# Fitting a minibinder to alpha-lytic protease

The surface of alpha-lytic protease covered by this 78-residue minibinder centered on a pair of strands and the turn between them, with neighboring loops to one side. The binder met it with a helix, a strand and loops of its own.

Target sequence: ANIVGGIEYSINNASLCSVGFSVTRGATKGFVTAGHCGTVNATARIGGAVVGTFAARVFPGNDRAWVSLTSAQTLLPRVANGSSFVTVRGSTEAAVGAAVCRSGRTTGYQCGTITAKNVTANYAEGAVRGLTQGNACMGRGDSGGSWITSAGQAQGVMSGGNVQSNGNNCGIPASQRSSLFERLQPILSQYGLSLVTG

Starting binder: MSEEKIKKLLENVDEHLKEKGVSEKIRKKFLKELRKILEEEGDDEFVILIIEVEEVDGKITIKMNSSQGISLVFEDKV

Structure prediction before any mutation:
């Protein structure tokens, strides 16, 4: 499969999440995603085909994971934007007030601004701390998907948000949205990962 | 929502509020209101409670938003 941020993958033939970013660890191919998407050794599939397994994760506390991929996969420095893409250029962290977009399998490519940092989300499993909040809308299944600036600076992976009964927060005003992502840089440093860039 | 999930969420929120410096008195009042909401309107799917605390001029405001579209604004004197 072509590994592109925002595309759908399944975990153990059951739940669905979205790819964050293509990465490498030495010769091993991978992608980063959300920790709540799967436990270590869970099987990831794209288009029904096995692509890899969860190599490591933290959830709760943080919400991060990476999936180690088989050698047959093609890593691309891209995040899906409809029929187009955003080229991943780096991982310079954007400030509160900056424009940011996210990509995922449920709501596609959605844009807004970063509204707060160091946000805590309280899950039944435990608290997740240090999240960044934006007002781009999201939906169930967008978990793990890319957050990126239009200039190609990767920001993080989708953790969660204040979805409504319809499964997303796209139907409420941007001022009422709380869409949360796990910062990318700590994921890369914790697992010794290199971001794939173009 | 199951009683066990409600208990775990309330414990996590209590810890979060302690970290923010919220007094035991105010935490107890807030958690009582939050429990009512979770019992009445919570479901078992992926509940996320996003808590913001602000203290201005002797008044504390605690705002909660949830993944269920439920919100609570709580105000009290410090």
């Amino acid at each position: 499969a072509n590994i592109v941020g925002g595309i759908e993958y399944s975990i153990n033939n059951a739940s669905l999440c979205s790819v964050g970013f293509s990465v490498t660890r030495g010769a091993t191919k991978g992608f980063v995603t959300a920790g709540h998407c799967g436990t270590v050794n869970a099987t990831a599939r794209i288009g029904g085909a096995v692509v890899g397994t969860f190599a490591a994760r933290v959830f709760p506390g943080n919400d991060r994971a990476w999936v180690s991929l088989t050698s047959a996969q093609t890593l691309l420095p891209r995040v899906a934007n409809g029929s187009s893409f955003v080229t991943v250029r780096g991982s310079t962290e954007a400030a509160v007030g900056a424009a940011v977009c996210r990509s995922g399998r449920t709501t596609g490519y959605q844009c807004g601004t970063i509204t707060a940092k160091n946000v805590t989300a309280n899950y039944a499993e435990g608290a997740v701390r240090g999240l960044t909040q934006g007002n781009a809308c999201m939906g169930r299944g967008d978990s793990g998907g890319s957050w990126i600036t239009s200039a190609g600076q990767a920001q993080g992976v989708m953790s969660g948000g204040n979805v409504q009964s319809n499964g997303n927060n796209c139907g409420i005003p941007a001022s009422q949205r709380s869409s949360l992502f796990e910062r990318l840089q700590p994921i890369l440093s914790q697992y010794g990962l290199s971001l794939v860039t173009g | 929502m199951s009683e066990e999930k409600i208990k775990k969420l309330l414990e996590n929120v209590d810890e979060h509020l302690k970290e923010k410096g919220v007094s035991e008195k105010i935490r107890k009042k807030f958690l009582k209101e939050l429990r009512k909401i979770l019992e009445e309107e919570g479901d078992d799917e992926f509940v996320i409670l996003i808590i913001e605390v602000e203290e201005v001029d002797g008044k504390i405001t605690i705002k909660m938003n949830s993944s269920q579209g439920i919100s609570l604004v709580f105000e009290d004197k410090v």

All structures and binding changes described here were predicted, not measured. Each trial made two substitutions in the baseline, the best design up to that point, so no outcome could be assigned to either one alone.

## Trial 1: Positions 16 and 19

The binder's helix received leucine in place of His16 and aspartate in place of Glu19. His16 had rested against the target's Thr120 and hydrogen-bonded to its Asn122, while Glu19 had formed a salt bridge with target Arg129.

The result was a far poorer predicted binder, and the baseline stood. No reliable pose emerged. Leucine's side chain cannot hydrogen-bond, and the shorter aspartate may have struggled to reach the arginine.

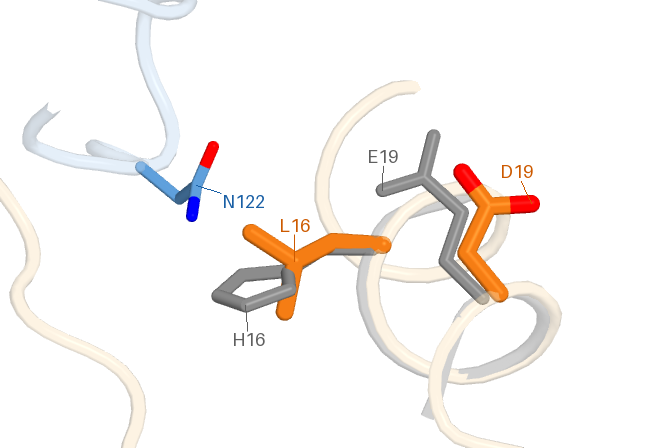
Leucine 16 and aspartate 19 with target Asn122, the old binder overlaid on the new pose, showing old side chains in gray, new ones in orange and target residues in blue. Here and below, any dashes link polar atoms that lie close in one sampled model; the discussion ignores those that don't recur across predictions.

## Trial 2: Positions 49 and 50

In the binder's first strand, lysine went in place of Leu49 and arginine in place of Ile50. The backbone of Leu49 had hydrogen-bonded to target Asn122, and Ile50 had leaned on target Leu180.

This pair was predicted to diminish binding sharply and was dropped. The binder could not be placed with confidence. Two long, charged side chains probably suited this partly nonpolar site badly.

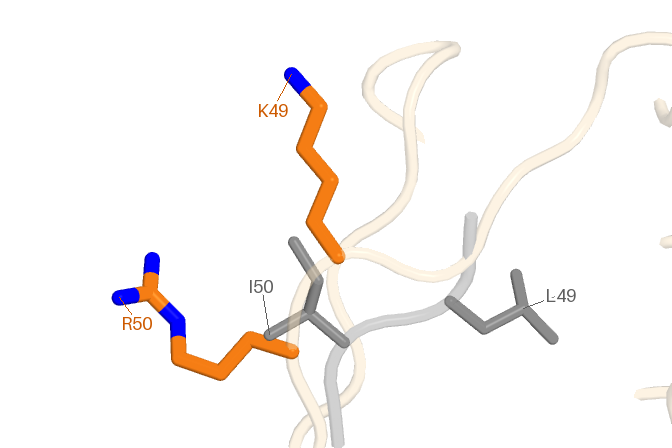
Lysine 49 and arginine 50, with the old binder overlaid on the new pose.

## Trial 3: Positions 67 and 69

A binder loop took isoleucine in place of Ser67 and glutamine in place of Gly69. Ser67 had only grazed target Arg140 and the stretch from Gly161 to Val163, whereas Gly69 had shared a backbone hydrogen bond with that valine.

The variant was a poorer predicted binder and was set aside. Its pose was uncertain, but glycine allows backbone shapes that other residues resist, and the loop may have needed that freedom.

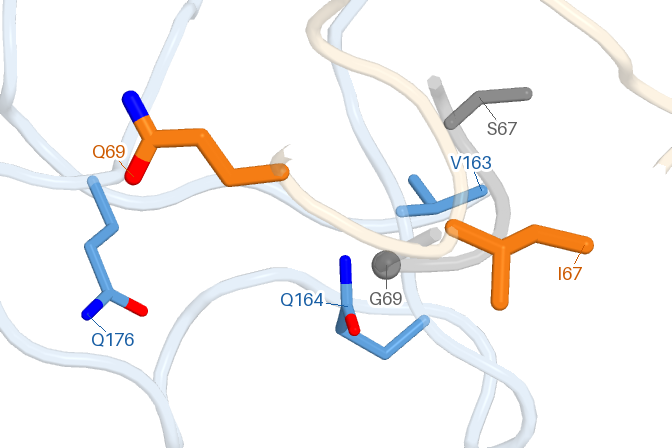
Isoleucine 67 and glutamine 69 with target Val163, Gln164 and Gln176, the old binder overlaid on the new pose.

## Trial 4: Positions 12 and 49

Next came serine in place of the binder's Asn12 and isoleucine in place of its Leu49. On the target, Asn12 had touched Gly126 and hydrogen-bonded to the Tyr123 backbone, while Leu49 had paired with Asn122.

Predicted binding was essentially unchanged, and neither substitution was kept. In a shifted pose, Ser12 hydrogen-bonded to target Asn122 and Ala127, and Ile49 exchanged its backbone bonds for packing against target Gly161, Ser178 and Leu180. The binder's Ile48 and Ile50 lost contacts, so gains and losses may have cancelled.

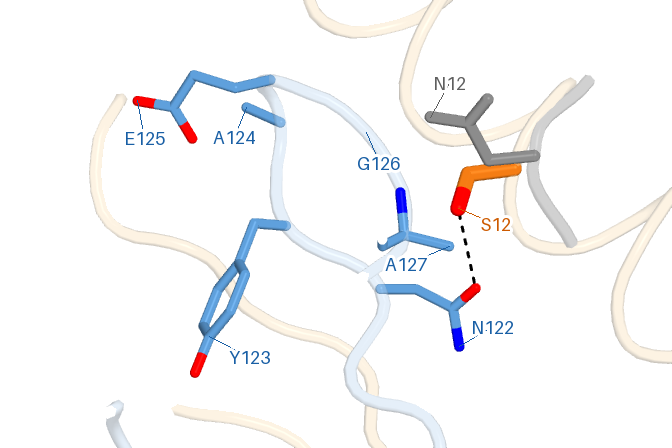
Serine in place of Asn12, with target residues Asn122 through Ala127.

## Trial 5: Positions 19 and 50

This trial put tyrosine in place of the binder's Glu19, the partner of target Arg129, and glutamine in place of its Ile50, the neighbor of target Leu180.

Together they made a much poorer predicted binder, which was discarded. With no dependable pose to inspect, the loss of a salt bridge and a nonpolar contact was only a plausible explanation.

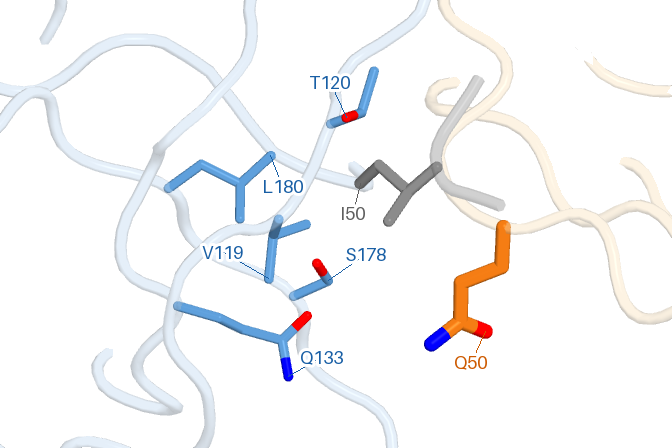
Glutamine in place of Ile50, with target Val119, Thr120, Ser178 and Leu180.

## Trial 6: Positions 48 and 50

The binder's strand received leucine in place of Ile48 and serine in place of Ile50. Ile48 had nestled against the target's Ala121, Tyr123 and Gly160, and Ile50 against its Leu180.

The substitutions were predicted to diminish binding greatly, leaving the baseline as it was. The pose was again unresolved. Small, polar serine probably could not cover Leu180, though leucine's different branching may also have mattered.

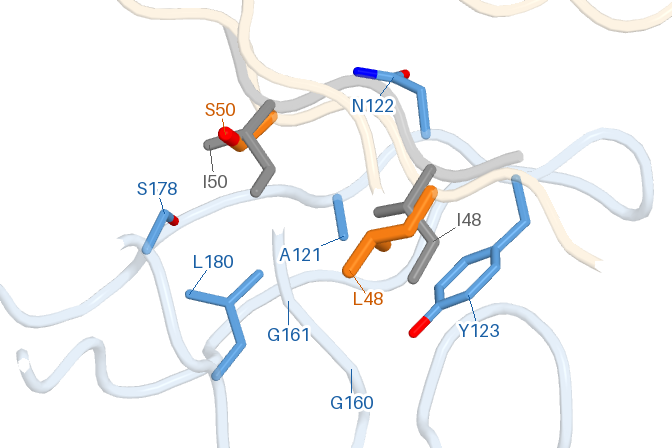
Leucine 48 and serine 50, with target Ala121, Tyr123, Gly160 and Leu180.

## Trial 7: Positions 12 and 16

On the binder's helix, valine went in place of Asn12 and threonine in place of His16. Asn12 had hydrogen-bonded to the backbone of target Tyr123, and His16 had engaged target Thr120 and Asn122.

This was a far better predicted binder and became the baseline. Val12 gave up the hydrogen bond and lay against target Asn122, Gly126 and Ala127. Thr16 retained histidine's contacts and added packing against Asn122. Elsewhere, binder Asp44 formed a salt bridge with target Arg140. The compact side chains probably fitted the helix more snugly against the target's strands and turn.

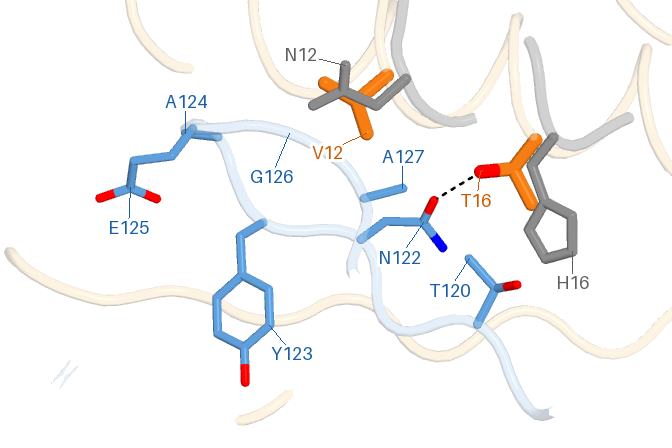
Valine 12 and threonine 16, with target Thr120 and Asn122 through Ala127.

## Trial 8: Positions 48 and 68

The binder took methionine in place of Ile48 and arginine in place of Gln68. In this baseline, Ile48 had contacted target Ala121 and Tyr123, while Gln68 had merely brushed target Val163.

The pair was predicted to boost binding strongly, and both were carried forward. Met48 kept isoleucine's contacts and also reached target Gly161, perhaps because its longer, flexible chain followed the surface better. The contacts suggested no benefit from Arg68, which sat near the like-charged target Arg140. The salt bridge from binder Asp44 also disappeared.

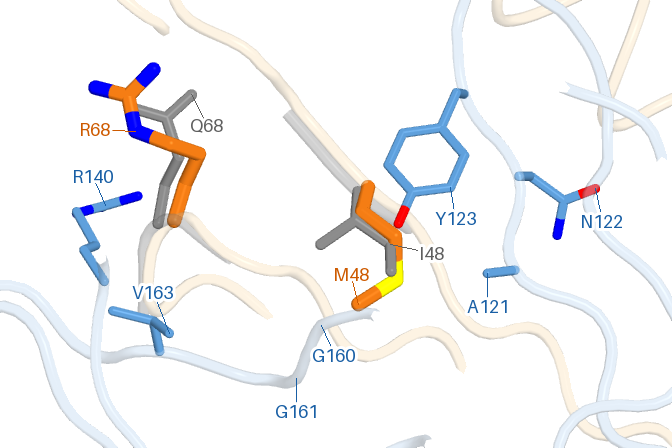
Methionine 48 and arginine 68, with target Ala121, Tyr123, Arg140, Gly161 and Val163.

## Trial 9: Positions 9 and 12

The binder's helix was given methionine in place of Leu9 and serine in place of Val12. Leu9 had covered the target's Asn122, Tyr123 and Ala124, and Val12 its Asn122, Gly126 and Ala127.

A far poorer predicted binder resulted, and it was not retained. Met9 touched the same residues as leucine, and Ser12 hydrogen-bonded to target Asn122, Tyr123 and Ala127. However, binder Thr16 and Leu49 each lost an interaction with Asn122. Polar groups must shed water to pair up, so the new bonds may have been worth less than valine's packing.

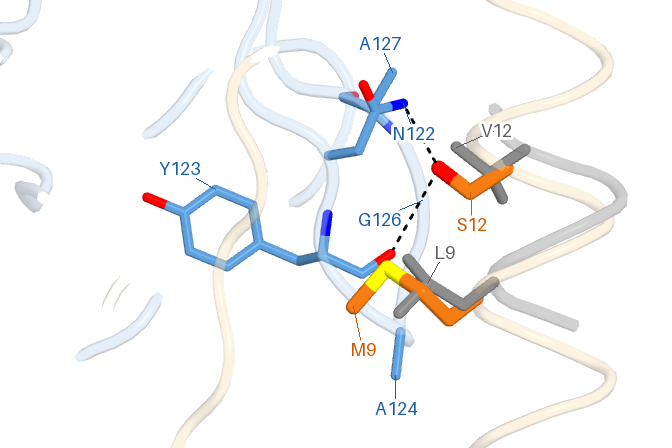
Methionine 9 and serine 12, with target Asn122, Tyr123, Ala124, Gly126 and Ala127.

## Trial 10: Positions 48 and 51

Here the binder's strand had valine in place of Met48 and proline in place of Ile51. Met48 had spanned target Ala121, Tyr123 and Gly161, while Ile51 had scarcely met target Thr120 and Asn122.

These changes were predicted to diminish binding severely, so the baseline held. No trustworthy pose was found. Valine lacks methionine's reach, and proline, with no backbone NH, may have disrupted the strand.

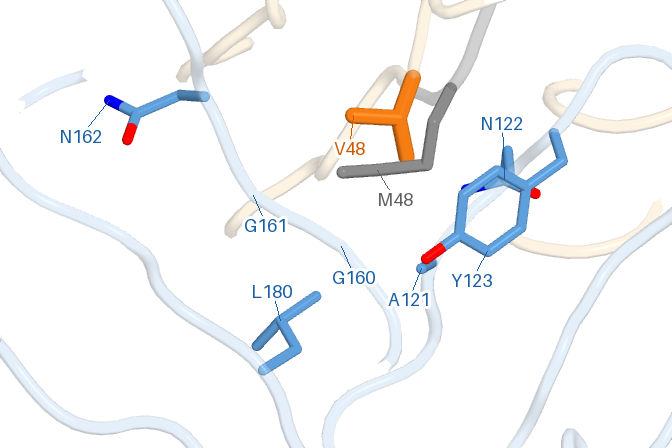
Valine in place of Met48, with target Ala121, Tyr123, Gly160 and Gly161.

## Trial 11: Positions 47 and 50

Isoleucine went in place of the binder's Val47 and phenylalanine in place of its Ile50. Val47 had skimmed target Asn122 through Ala124, and Ile50 had rested on target Leu180.

The design was a poorer predicted binder and was passed over. Ile47 stayed peripheral, while Phe50 met target Asn162 and Ser178 instead of Leu180. The ring may have been too bulky for isoleucine's spot, suggesting that shape mattered alongside nonpolar character.

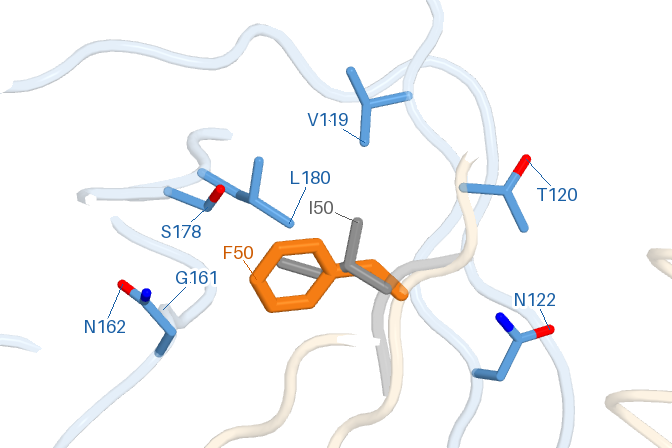
Phenylalanine in place of Ile50, with target Asn162, Ser178 and Leu180.

## Trial 12: Positions 12 and 51

The binder received arginine in place of Val12 and histidine in place of Ile51. Val12 had fitted against target Asn122, Gly126 and Ala127, whereas Ile51 had made only glancing contact with the target.

The pair was predicted to diminish binding by a wide margin and was abandoned. Although the pose was doubtful, arginine was probably too large for a site that had accommodated valine.

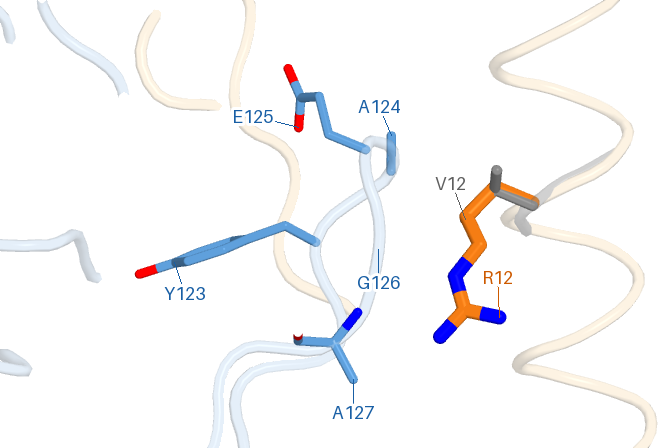
Arginine in place of Val12 with target Tyr123 through Ala127, the old binder overlaid on the new pose.

## Trial 13: Positions 8 and 67

This trial set arginine in place of the binder's Lys8 and asparagine in place of its Ser67. Lys8 had touched target Ala124, and in this baseline the Ser67 backbone had hydrogen-bonded to target Arg140.

The variant was a slightly better predicted binder and took over as the baseline. Both new residues repeated the old interactions, and binder Lys5 lost touch with Ala124. The contacts did not explain the small gain.

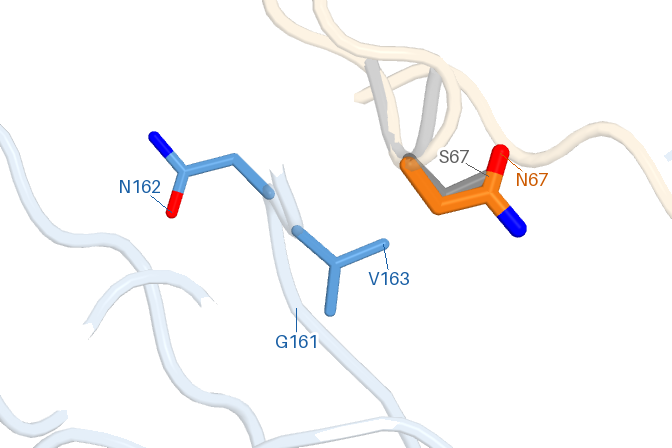
Asparagine in place of Ser67, with target Gly161, Asn162 and Val163.

## Trial 14: Positions 46 and 65

Leucine went in place of Phe46 in a binder loop, and serine in place of Asn65 in its second strand. Phe46 had lain against the target's His36, Phe59 and Tyr123, while Asn65 had hardly reached target Asn162.

Predicted binding stayed about level, and the baseline was retained. Leu46 met the same residues, and Ser65 remained at the fringe. An aliphatic side chain apparently could stand in for the ring on this aromatic patch.

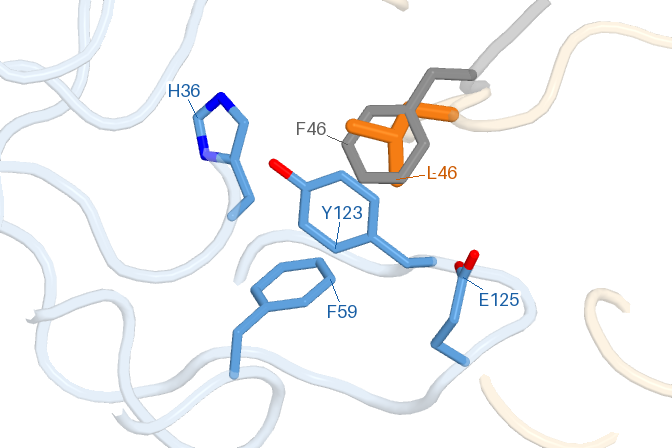
Leucine in place of Phe46, with target His36, Phe59, Tyr123 and Glu125.

## What the target wanted

The best design came from trial 13 and was a far better predicted binder than the start. It carried Arg8, Val12, Thr16, Met48, Asn67 and Arg68.

Final binder: MSEEKIKRLLEVVDETLKEKGVSEKIRKKFLKELRKILEEEGDDEFVMLIIEVEEVDGKITIKMNSNRGISLVFEDKV

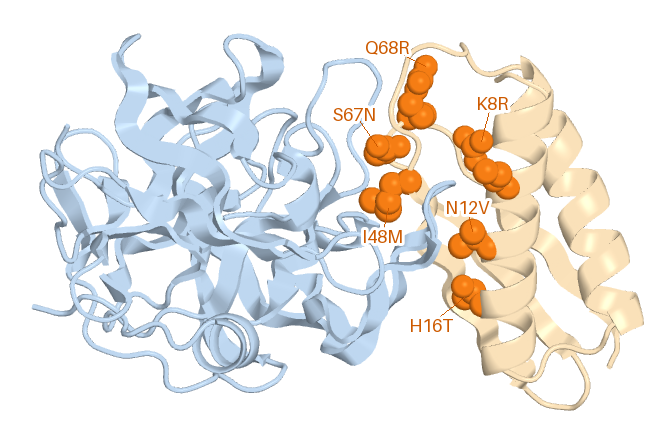
The final complex, with the target in pale blue, the binder in pale orange and side chains that differ from the start as orange spheres.

The predictions favored a helix and strand gathered around the target's Asn122 and Tyr123. On the binder's helix, that meant nonpolar Leu9, a compact nonpolar residue at 12, a small hydrogen-bonding residue at 16, and Glu19 opposite target Arg129. On its strand, they favored flexible, nonpolar methionine at 48, backbone pairing at 49, and isoleucine at 50 against target Leu180. In its loops, position 46 accepted phenylalanine or leucine, and Gly69 supplied a backbone bond to target Val163.

Because substitutions came in pairs, the things to avoid remained inferences: polar, charged or bulky aromatic residues at binder position 50, serine or arginine in place of Val12, proline within the strand, and the loss of Glu19 or Gly69. Along the target's turn, the predictions favored close nonpolar fit over additional hydrogen bonds.